# Side-chain preferences at a minibinder interface with a phage tail assembly protein

The surface covered by the binder consists mainly of helices, with a short loop at one edge. It belongs to a phage tail assembly protein from Acidaminococcus, and it mixes exposed leucines and a valine with glutamines, threonines and a lysine. The binder, a helical protein of 80 residues, meets this surface with its first and third helices.

Target sequence, possibly one domain of the protein: MAKKELDTVQNSAAEVEENVVVLHKPLADGTDKLVLDFERINGRTLISCEKQARKLDPAITVLALSQVYQALVAGAATNLKYDEVLNLSGKDFTALCLKAQGFLLQ

Starting binder sequence: NSSSLSASEEHKMAKDLHRLVQRYLKELDKNPKDSKKTEKLRKKLRKEIEKIIKKYDVTDEKVIKEIYDLTNKYTDNVLN

In silico complex, binder last:
Amino acid sequence: MAKKELDTVQNSAAEVEENVVVLHKPLADGTDKLVLDFERINGRTLISCEKQARKLDPAITVLALSQVYQALVAGAATNLKYDEVLNLSGKDFTALCLKAQGFLLQ
Amino acid sequence: NSSSLSASEEHKMAKDLHRLVQRYLKELDKNPKDSKKTEKLRKKLRKEIEKIIKKYDVTDEKVIKEIYDLTNKYTDNVLN
Repeated sequence: MAKKELDTVQNSAAEVEENVVVLHKPLADGTDKLVLDFERINGRTLISCEKQARKLDPAITVLALSQVYQALVAGAATNLKYDEVLNLSGKDFTALCLKAQGFLLQ
Repeated sequence: NSSSLSASEEHKMAKDLHRLVQRYLKELDKNPKDSKKTEKLRKKLRKEIEKIIKKYDVTDEKVIKEIYDLTNKYTDNVLN
């Protein structure tokens, strides 16, 4: 039953393939999509990202609302450095941060 | 004084904001260069954010600022 048909039925669930951002503006190396691998995010990563976010923005009050934190977690999930995440187009950066926020709030 | 929100309430509020922002960003992205439609959507979004602030009785000005800073950043990044 592990057929191609299962993959096609989940084509209508392509909107459910939530851990991919198709870039409006490809990276310099030609990469045109980013896969967020949240399975690699563990507690050590989350704590490290929090420490880094609070260094970058000491005014953080509610961590879940910090876009800096979202971007750091997204970077960890995509193997991008923070600066590389910041260099994405505004739309791609926003899409990436929103997906990281969704993961953090589940 | 009290942070008026427990950790559980902060989580629920952030979830409500996340869903709201996602919905409005999809609408903004449909006609990003139609300034009349985008301004109408931004005003509606601000009213919905006010409802969330009231729903959770958010009184801490730093938290209120963080809510608007985040939502403004999201909408600005999509429109430009």

Binder helix 1 lies against target V62 and the stretch from L98 to L105, while helix 3 runs from target T61 past L65, Q67 and Q70 to G90 and T94. Each candidate is made from, and compared with, the parent sequence, meaning the best design up to that point. All structures and binding effects described here are computed, not measured.

## 1. V78A

The V78A variant is predicted to bind about as tightly as the parent sequence. Valine at this helix 3 position only grazes target K91 and T94, and alanine does the same. Elsewhere, binder Q22 settles against target L98, and binder N77 loses its hydrogen bond to target T94. The valine's extra bulk appears to contribute little, and the swap is not kept.

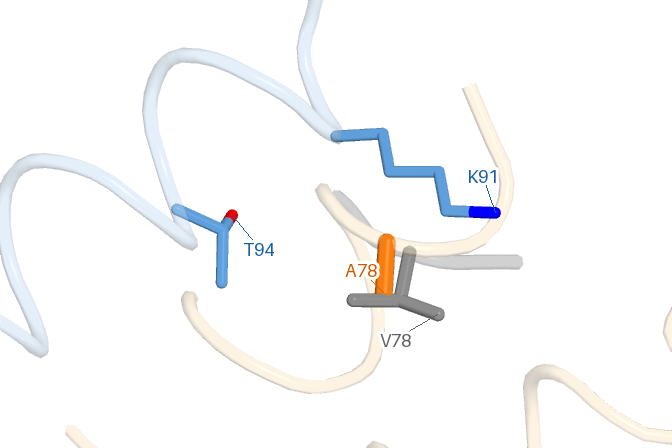
V78A beside target K91 and T94, with the old side chain in gray, the new one in orange and target residues in blue. Only one of the repeated predictions is pictured each time, with dashes for its possible hydrogen bonds; the text counts only contacts that most of the models share.

## 2. Q22E

For the Q22E variant, the predicted strength of binding holds level. Glutamine on helix 1 brushes target L98, whereas glutamate makes no lasting contact. So marginal a contact is apparently cheap to lose, and the parent sequence stands.

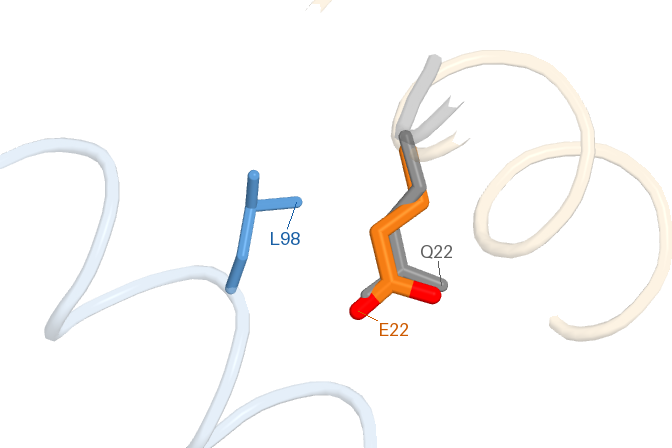
Q22E shown with target L98.

## 3. N77D

With N77D in place, modelled binding is about the same as for the parent sequence. Aspartate on helix 3 preserves the asparagine's hydrogen bond to target T94 but gives up its contact with target G90. The salt bridge between binder D29 and target K91 also disappears, without evident cost. The swap is not adopted.

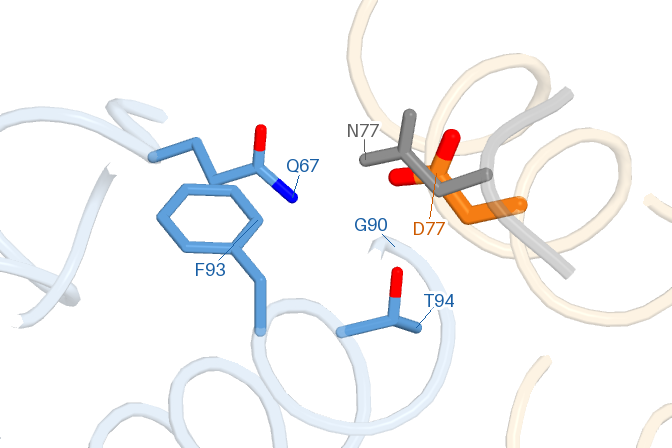
N77D among target Q67, G90, F93 and T94.

## 4. Y74R

The computed effect of Y74R on target engagement is a large improvement over the parent sequence. Tyrosine on helix 3 hydrogen-bonds to target Q70 and rests against target T94 and L98. Arginine retains these contacts and extends the hydrogen bonding to target Q67 and Q101. Binder H18 adjusts, exchanging its packing against target L98 and its bond to target Q101 for a hydrogen bond to the L98 backbone.

The likely explanation is that arginine suits both aspects of this patch: its aliphatic stem can lie along nonpolar surface while its guanidinium group donates hydrogen bonds to the clustered glutamines. This candidate becomes the parent sequence.

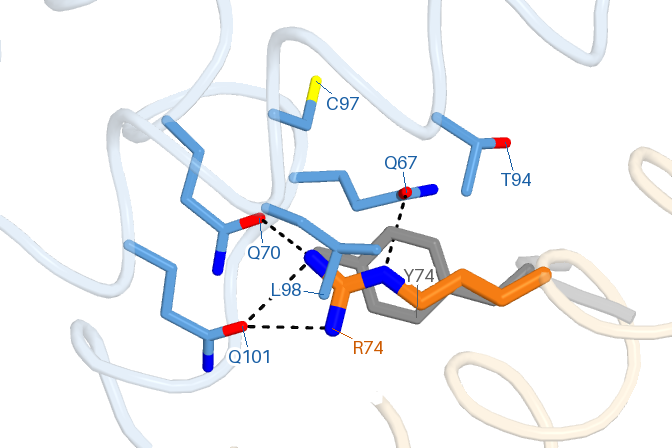
Y74R with target Q67, Q70, T94, C97, L98 and Q101.

## 5. E10L

Carrying E10L, the binder is expected to be much like the parent sequence in affinity. Glutamate and leucine at this helix 1 position both lean on target V62. The glutamate's methylene groups may already supply what nonpolar contact is available, and the swap is set aside.

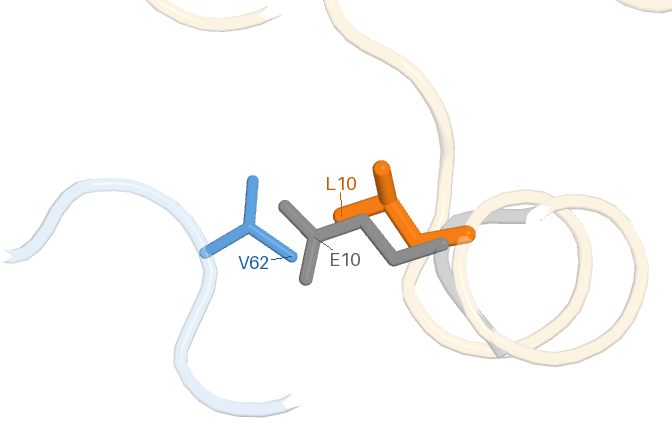
E10L next to target V62.

## 6. V78D

The V78D variant is predicted to bind less tightly than the parent sequence. Aspartate makes fuller contact with target K91 than valine does, but forms no salt bridge. Binder N77 gains a backbone-to-backbone hydrogen bond with target K91 and loses its bond to target T94. That bond is also lost with V78A, without penalty, so a more plausible cause is the cost of partly desolvating an unpaired carboxylate. Valine stays.

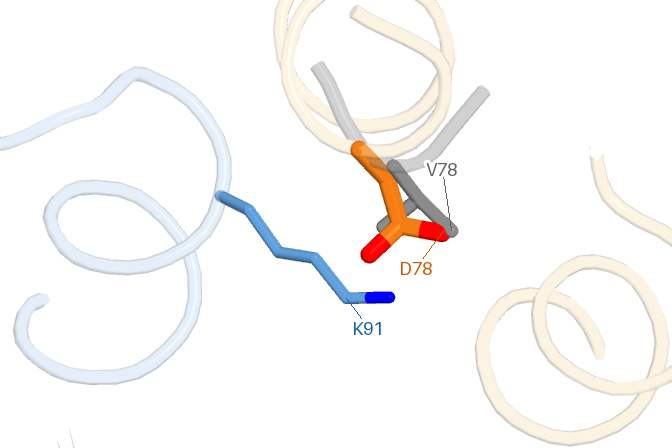
V78D beside target K91.

## 7. L70F

For the L70F variant, the predicted strength of binding falls. Leucine on helix 3 sits against target L65 and Q67, while phenylalanine contacts target L65 and Q101. Binder L17 now reaches target L65, and binder H18 reverts to its original contacts with target L98 and Q101. However, the hydrogen bonds from binder R74 to target Q101 and from binder E66 to the target T61 side chain are lost. The ring probably crowds the polar network, and leucine is retained.

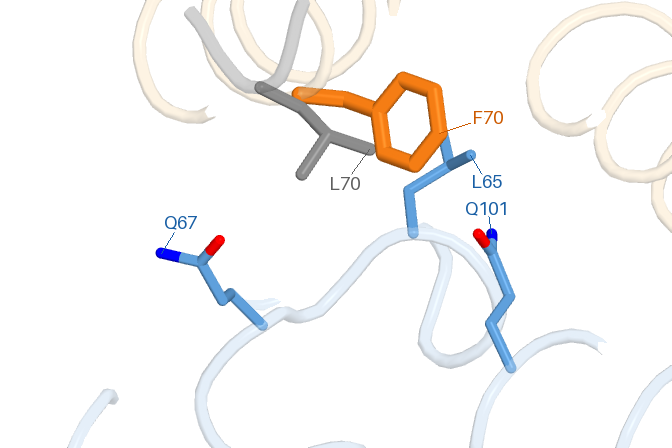
L70F with target L65, Q67 and Q101.

## 8. D29Q

With D29Q in place, computed binding roughly matches that of the parent sequence. The swap removes the salt bridge from helix 1 to target K91 and leaves glutamine without a stable partner, while binder V78 gains contact with target T94. Exposed salt bridges often yield little net energy because water solvates both charges well, which may apply here. The parent sequence is unchanged.

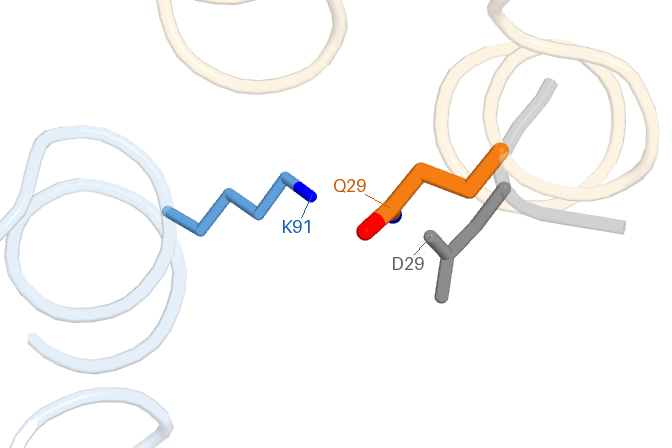
D29Q shown with target K91.

## 9. A14V/H18F

Modelled target engagement improves with A14V/H18F relative to the parent sequence. Both positions lie on helix 1. Alanine reaches only target L105, whereas valine also meets target A64 and L65. Histidine hydrogen-bonds to the backbone of target L98 and G102 and contacts target Q101 and L105; phenylalanine forgoes the bonds and lies across that whole stretch.

Glycine leaves room on a helix face for a flat ring, and better nonpolar coverage plausibly outweighs the lost hydrogen bonds. Neither swap is tested alone, so the credit belongs to the pair. Both join Y74R in the parent sequence.

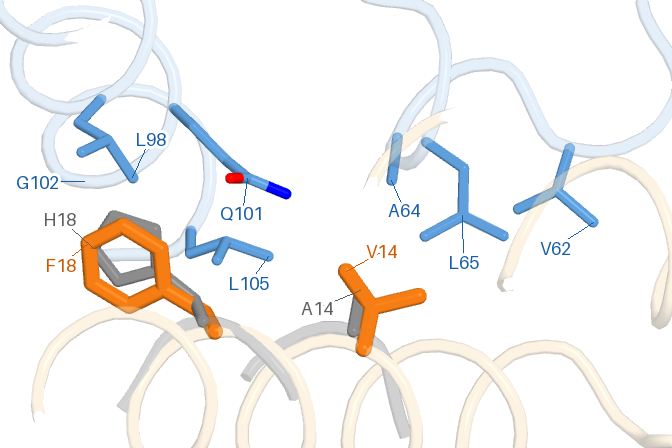
A14V/H18F with target V62, A64, L65, L98, Q101, G102 and L105.

## 10. E10L/N72D

Carrying E10L/N72D, the binder is predicted to be about as strong as the parent sequence. Leucine again reproduces the glutamate's contact with target V62, and position 72 on helix 3 engages the target neither as asparagine nor as aspartate. Neither swap is carried forward.

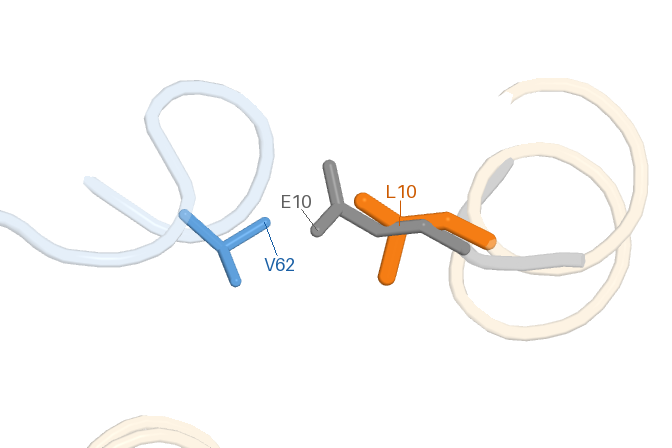
The E10L swap beside target V62.

## 11. L25H

The L25H variant is predicted to bind far less tightly than the parent sequence. Leucine and histidine at this helix 1 position both merely skim target T94 and L98, so the contacts do not explain the loss. One possibility is that leucine supports the binder's own helix packing or shelters the interface from water, roles that a polar ring would fill poorly. Leucine is kept.

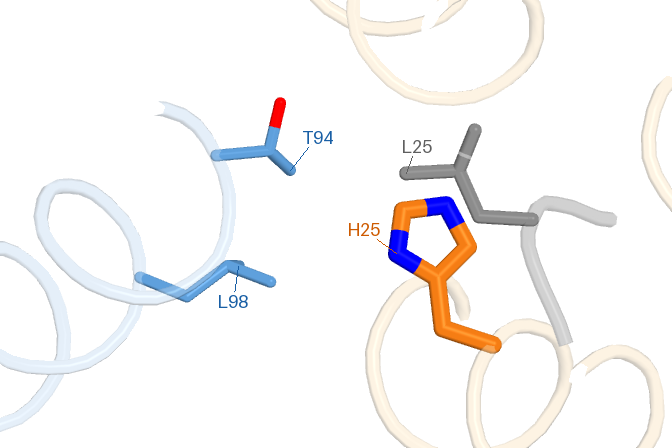
L25H near target T94 and L98.

## 12. E39K/V63I

For the E39K/V63I variant, computed binding strength persists at about the same level. The charge reversal on helix 2 involves no consistent target contact. On helix 3, isoleucine keeps the valine's contact with target V62 and also reaches target T61. The added contact brings no evident benefit, and the pair is dropped.

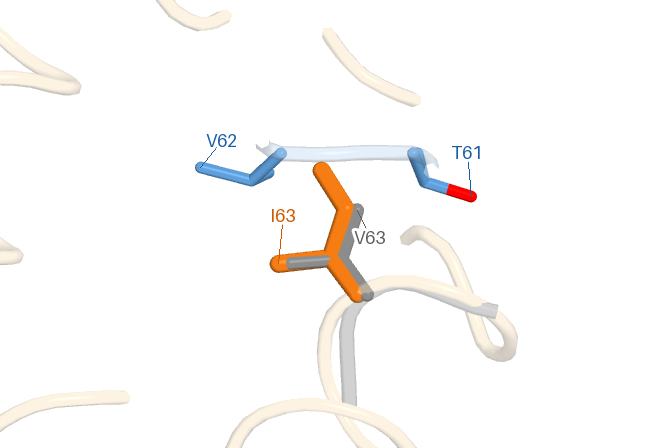
V63I with target T61 and V62.

## 13. L25M/L70A

With L25M/L70A in place, predicted binding is weaker than for the parent sequence. Methionine still grazes target T94 but no longer L98, and alanine holds target L65 but loses Q67. Binder E66 also loses its hydrogen bond to the target T61 side chain. New contacts from binder V63, R74 and V78 to target T61, Q67 and K91, respectively, evidently do not compensate. Poorer filling of space at either position could be responsible, and both leucines remain.

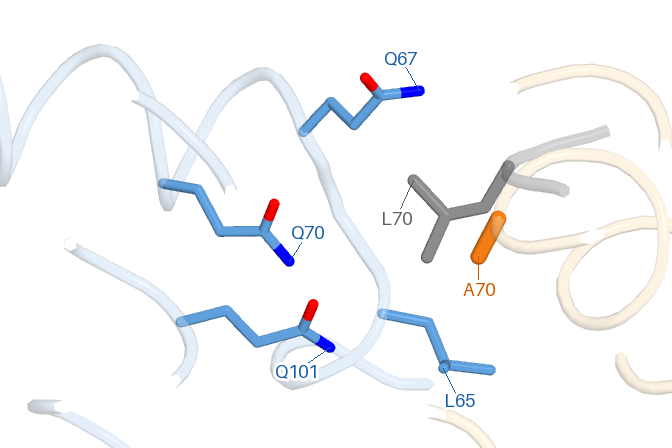
L70A with target L65, Q67, Q70 and Q101.

## 14. K44E/V63I

Computed target engagement with K44E/V63I is comparable to that of the parent sequence. Position 44 on helix 2 has no regular target partner with either charge. Isoleucine again adds target T61 to its contact with target V62, suggesting that a little more bulk against this loop matters little. The parent sequence stands.

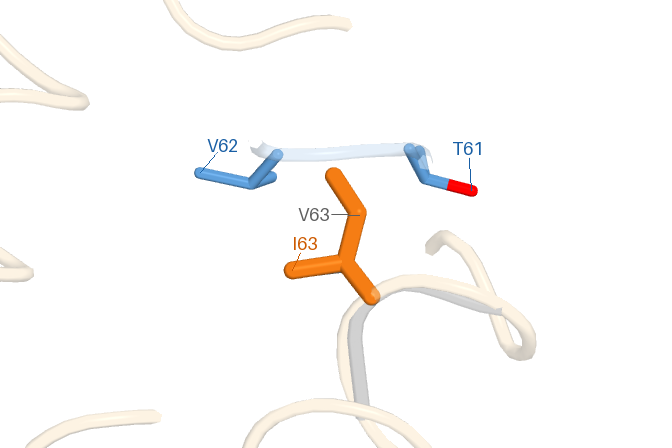
The V63I swap beside target T61 and V62.

## 15. E10L/E39K

Carrying E10L/E39K, the binder is expected to hold the target about as well as the parent sequence does. Binder position 10 still rests on target V62, and position 39 stays out of the interface. Together the swaps make the binder more positive, which appears to offer no advantage, and neither is kept.

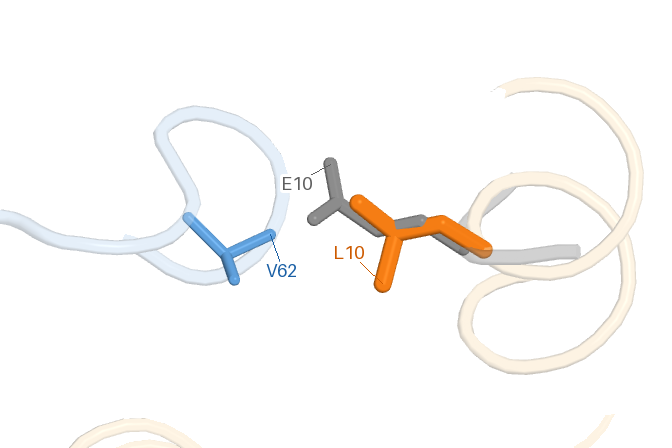
E10L shown against target V62.

## 16. V14L/V63I

The V14L/V63I variant is predicted to bind less tightly than the parent sequence. Leucine keeps the valine's contacts with target L65 and L105 but trades target A64 for V62, while isoleucine adds target T61 as before. Binder E10 loses contact with target V62, and binder R74 loses its hydrogen bond to target Q67. Since the other pairs containing V63I are neutral, the likelier cause is that leucine is too long for position 14, although it is not tested alone. Both valines stay.

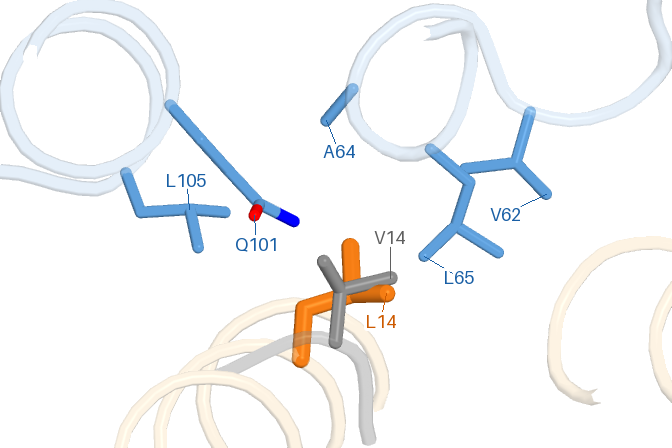
V14L among target V62, A64, L65, Q101 and L105.

## 17. D57K

For the D57K variant, modelled binding strength is essentially maintained. This binder loop position makes no sustained target contact as aspartate or lysine, which probably explains its indifference to charge. The swap is not adopted.

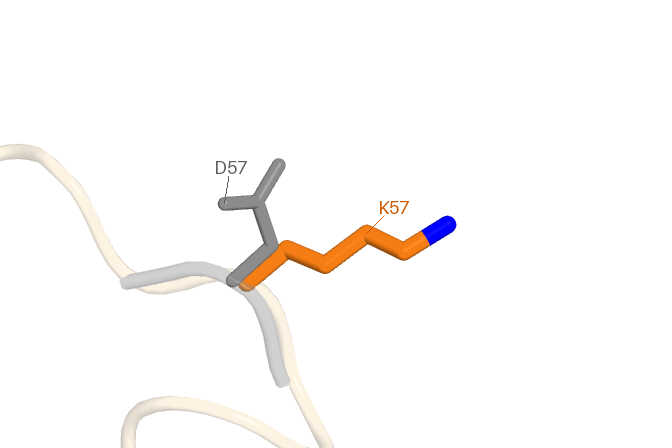
D57K, with no target residue close enough to be drawn.

## 18. A7P

With A7P in place, predicted binding is about the same as for the parent sequence. Neither residue engages the target. Proline usually disrupts a helix but is often tolerated in the first turn, and this position lies near the start of helix 1. Alanine is retained.

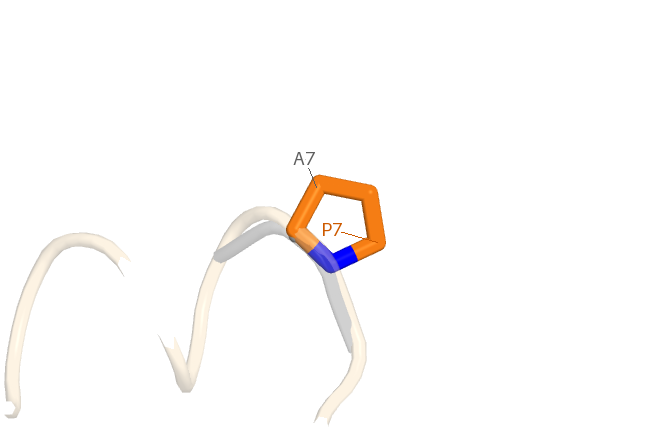
A7P, with no target residue near enough to appear.

## 19. P32A

The computed effect of P32A on target engagement is negligible. Neither proline nor alanine in this binder loop holds a contact with the target, and any added flexibility seems inconsequential. The parent sequence remains as it is.

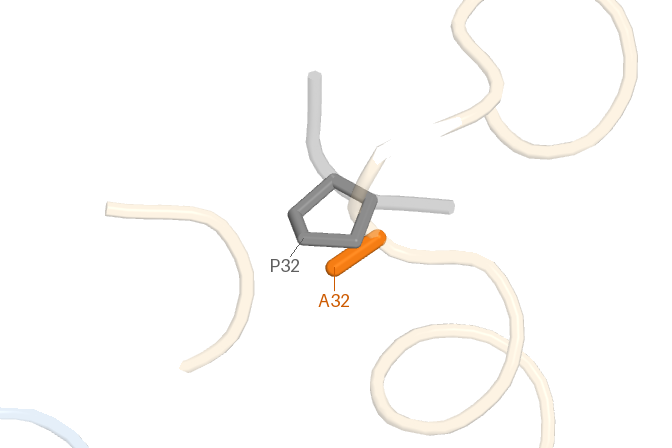
P32A, with no target residue within drawing distance.

## The final design and the preferences of the target

The best design overall is A14V/H18F/Y74R. It is predicted to bind far more strongly than the starting design, and its interface is modelled with confidence.

Final binder sequence: NSSSLSASEEHKMVKDLFRLVQRYLKELDKNPKDSKKTEKLRKKLRKEIEKIIKKYDVTDEKVIKEIYDLTNKRTDNVLN

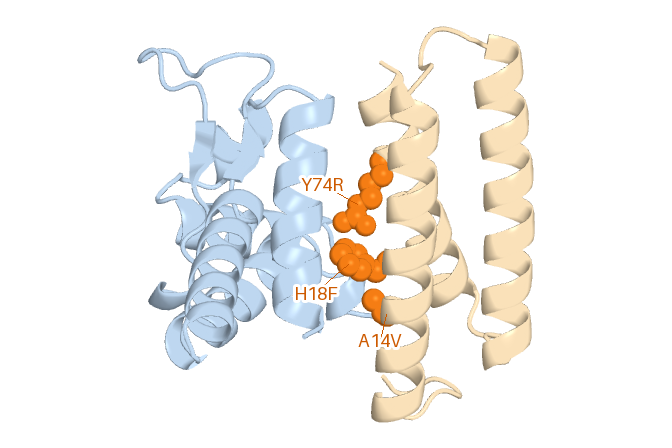
The whole final complex, with the target in pale blue, the binder in pale orange and the side chains that differ from the start as orange spheres.

The predictions favor a binder that pairs a polar network with closely fitted nonpolar packing. At binder position 74 they favor arginine, a long hydrogen-bond donor that links target Q67, Q70 and Q101. On helix 1 they favor the combination of a compact valine at 14, against target A64, L65 and L105, and phenylalanine at 18, over target L98 to L105. Leucine is the preferred residue among those tried at binder positions 25 and 70. Binder H11 and E66 also bond to the target backbone, at L105 and at T61 and V62 respectively, though no swap tests their importance.

The predictions disfavor histidine at binder position 25, phenylalanine at 70, aspartate at 78, the L25M/L70A pair and probably leucine at 14. They are largely indifferent to the salt bridge with target K91, to more hydrophobic residues at binder positions 10 and 63, and to the charge changes tried away from the interface. What they reward is hydrogen bonding to the target's glutamine cluster, flanked by hydrophobic side chains that cover the neighbouring leucines without crowding that network.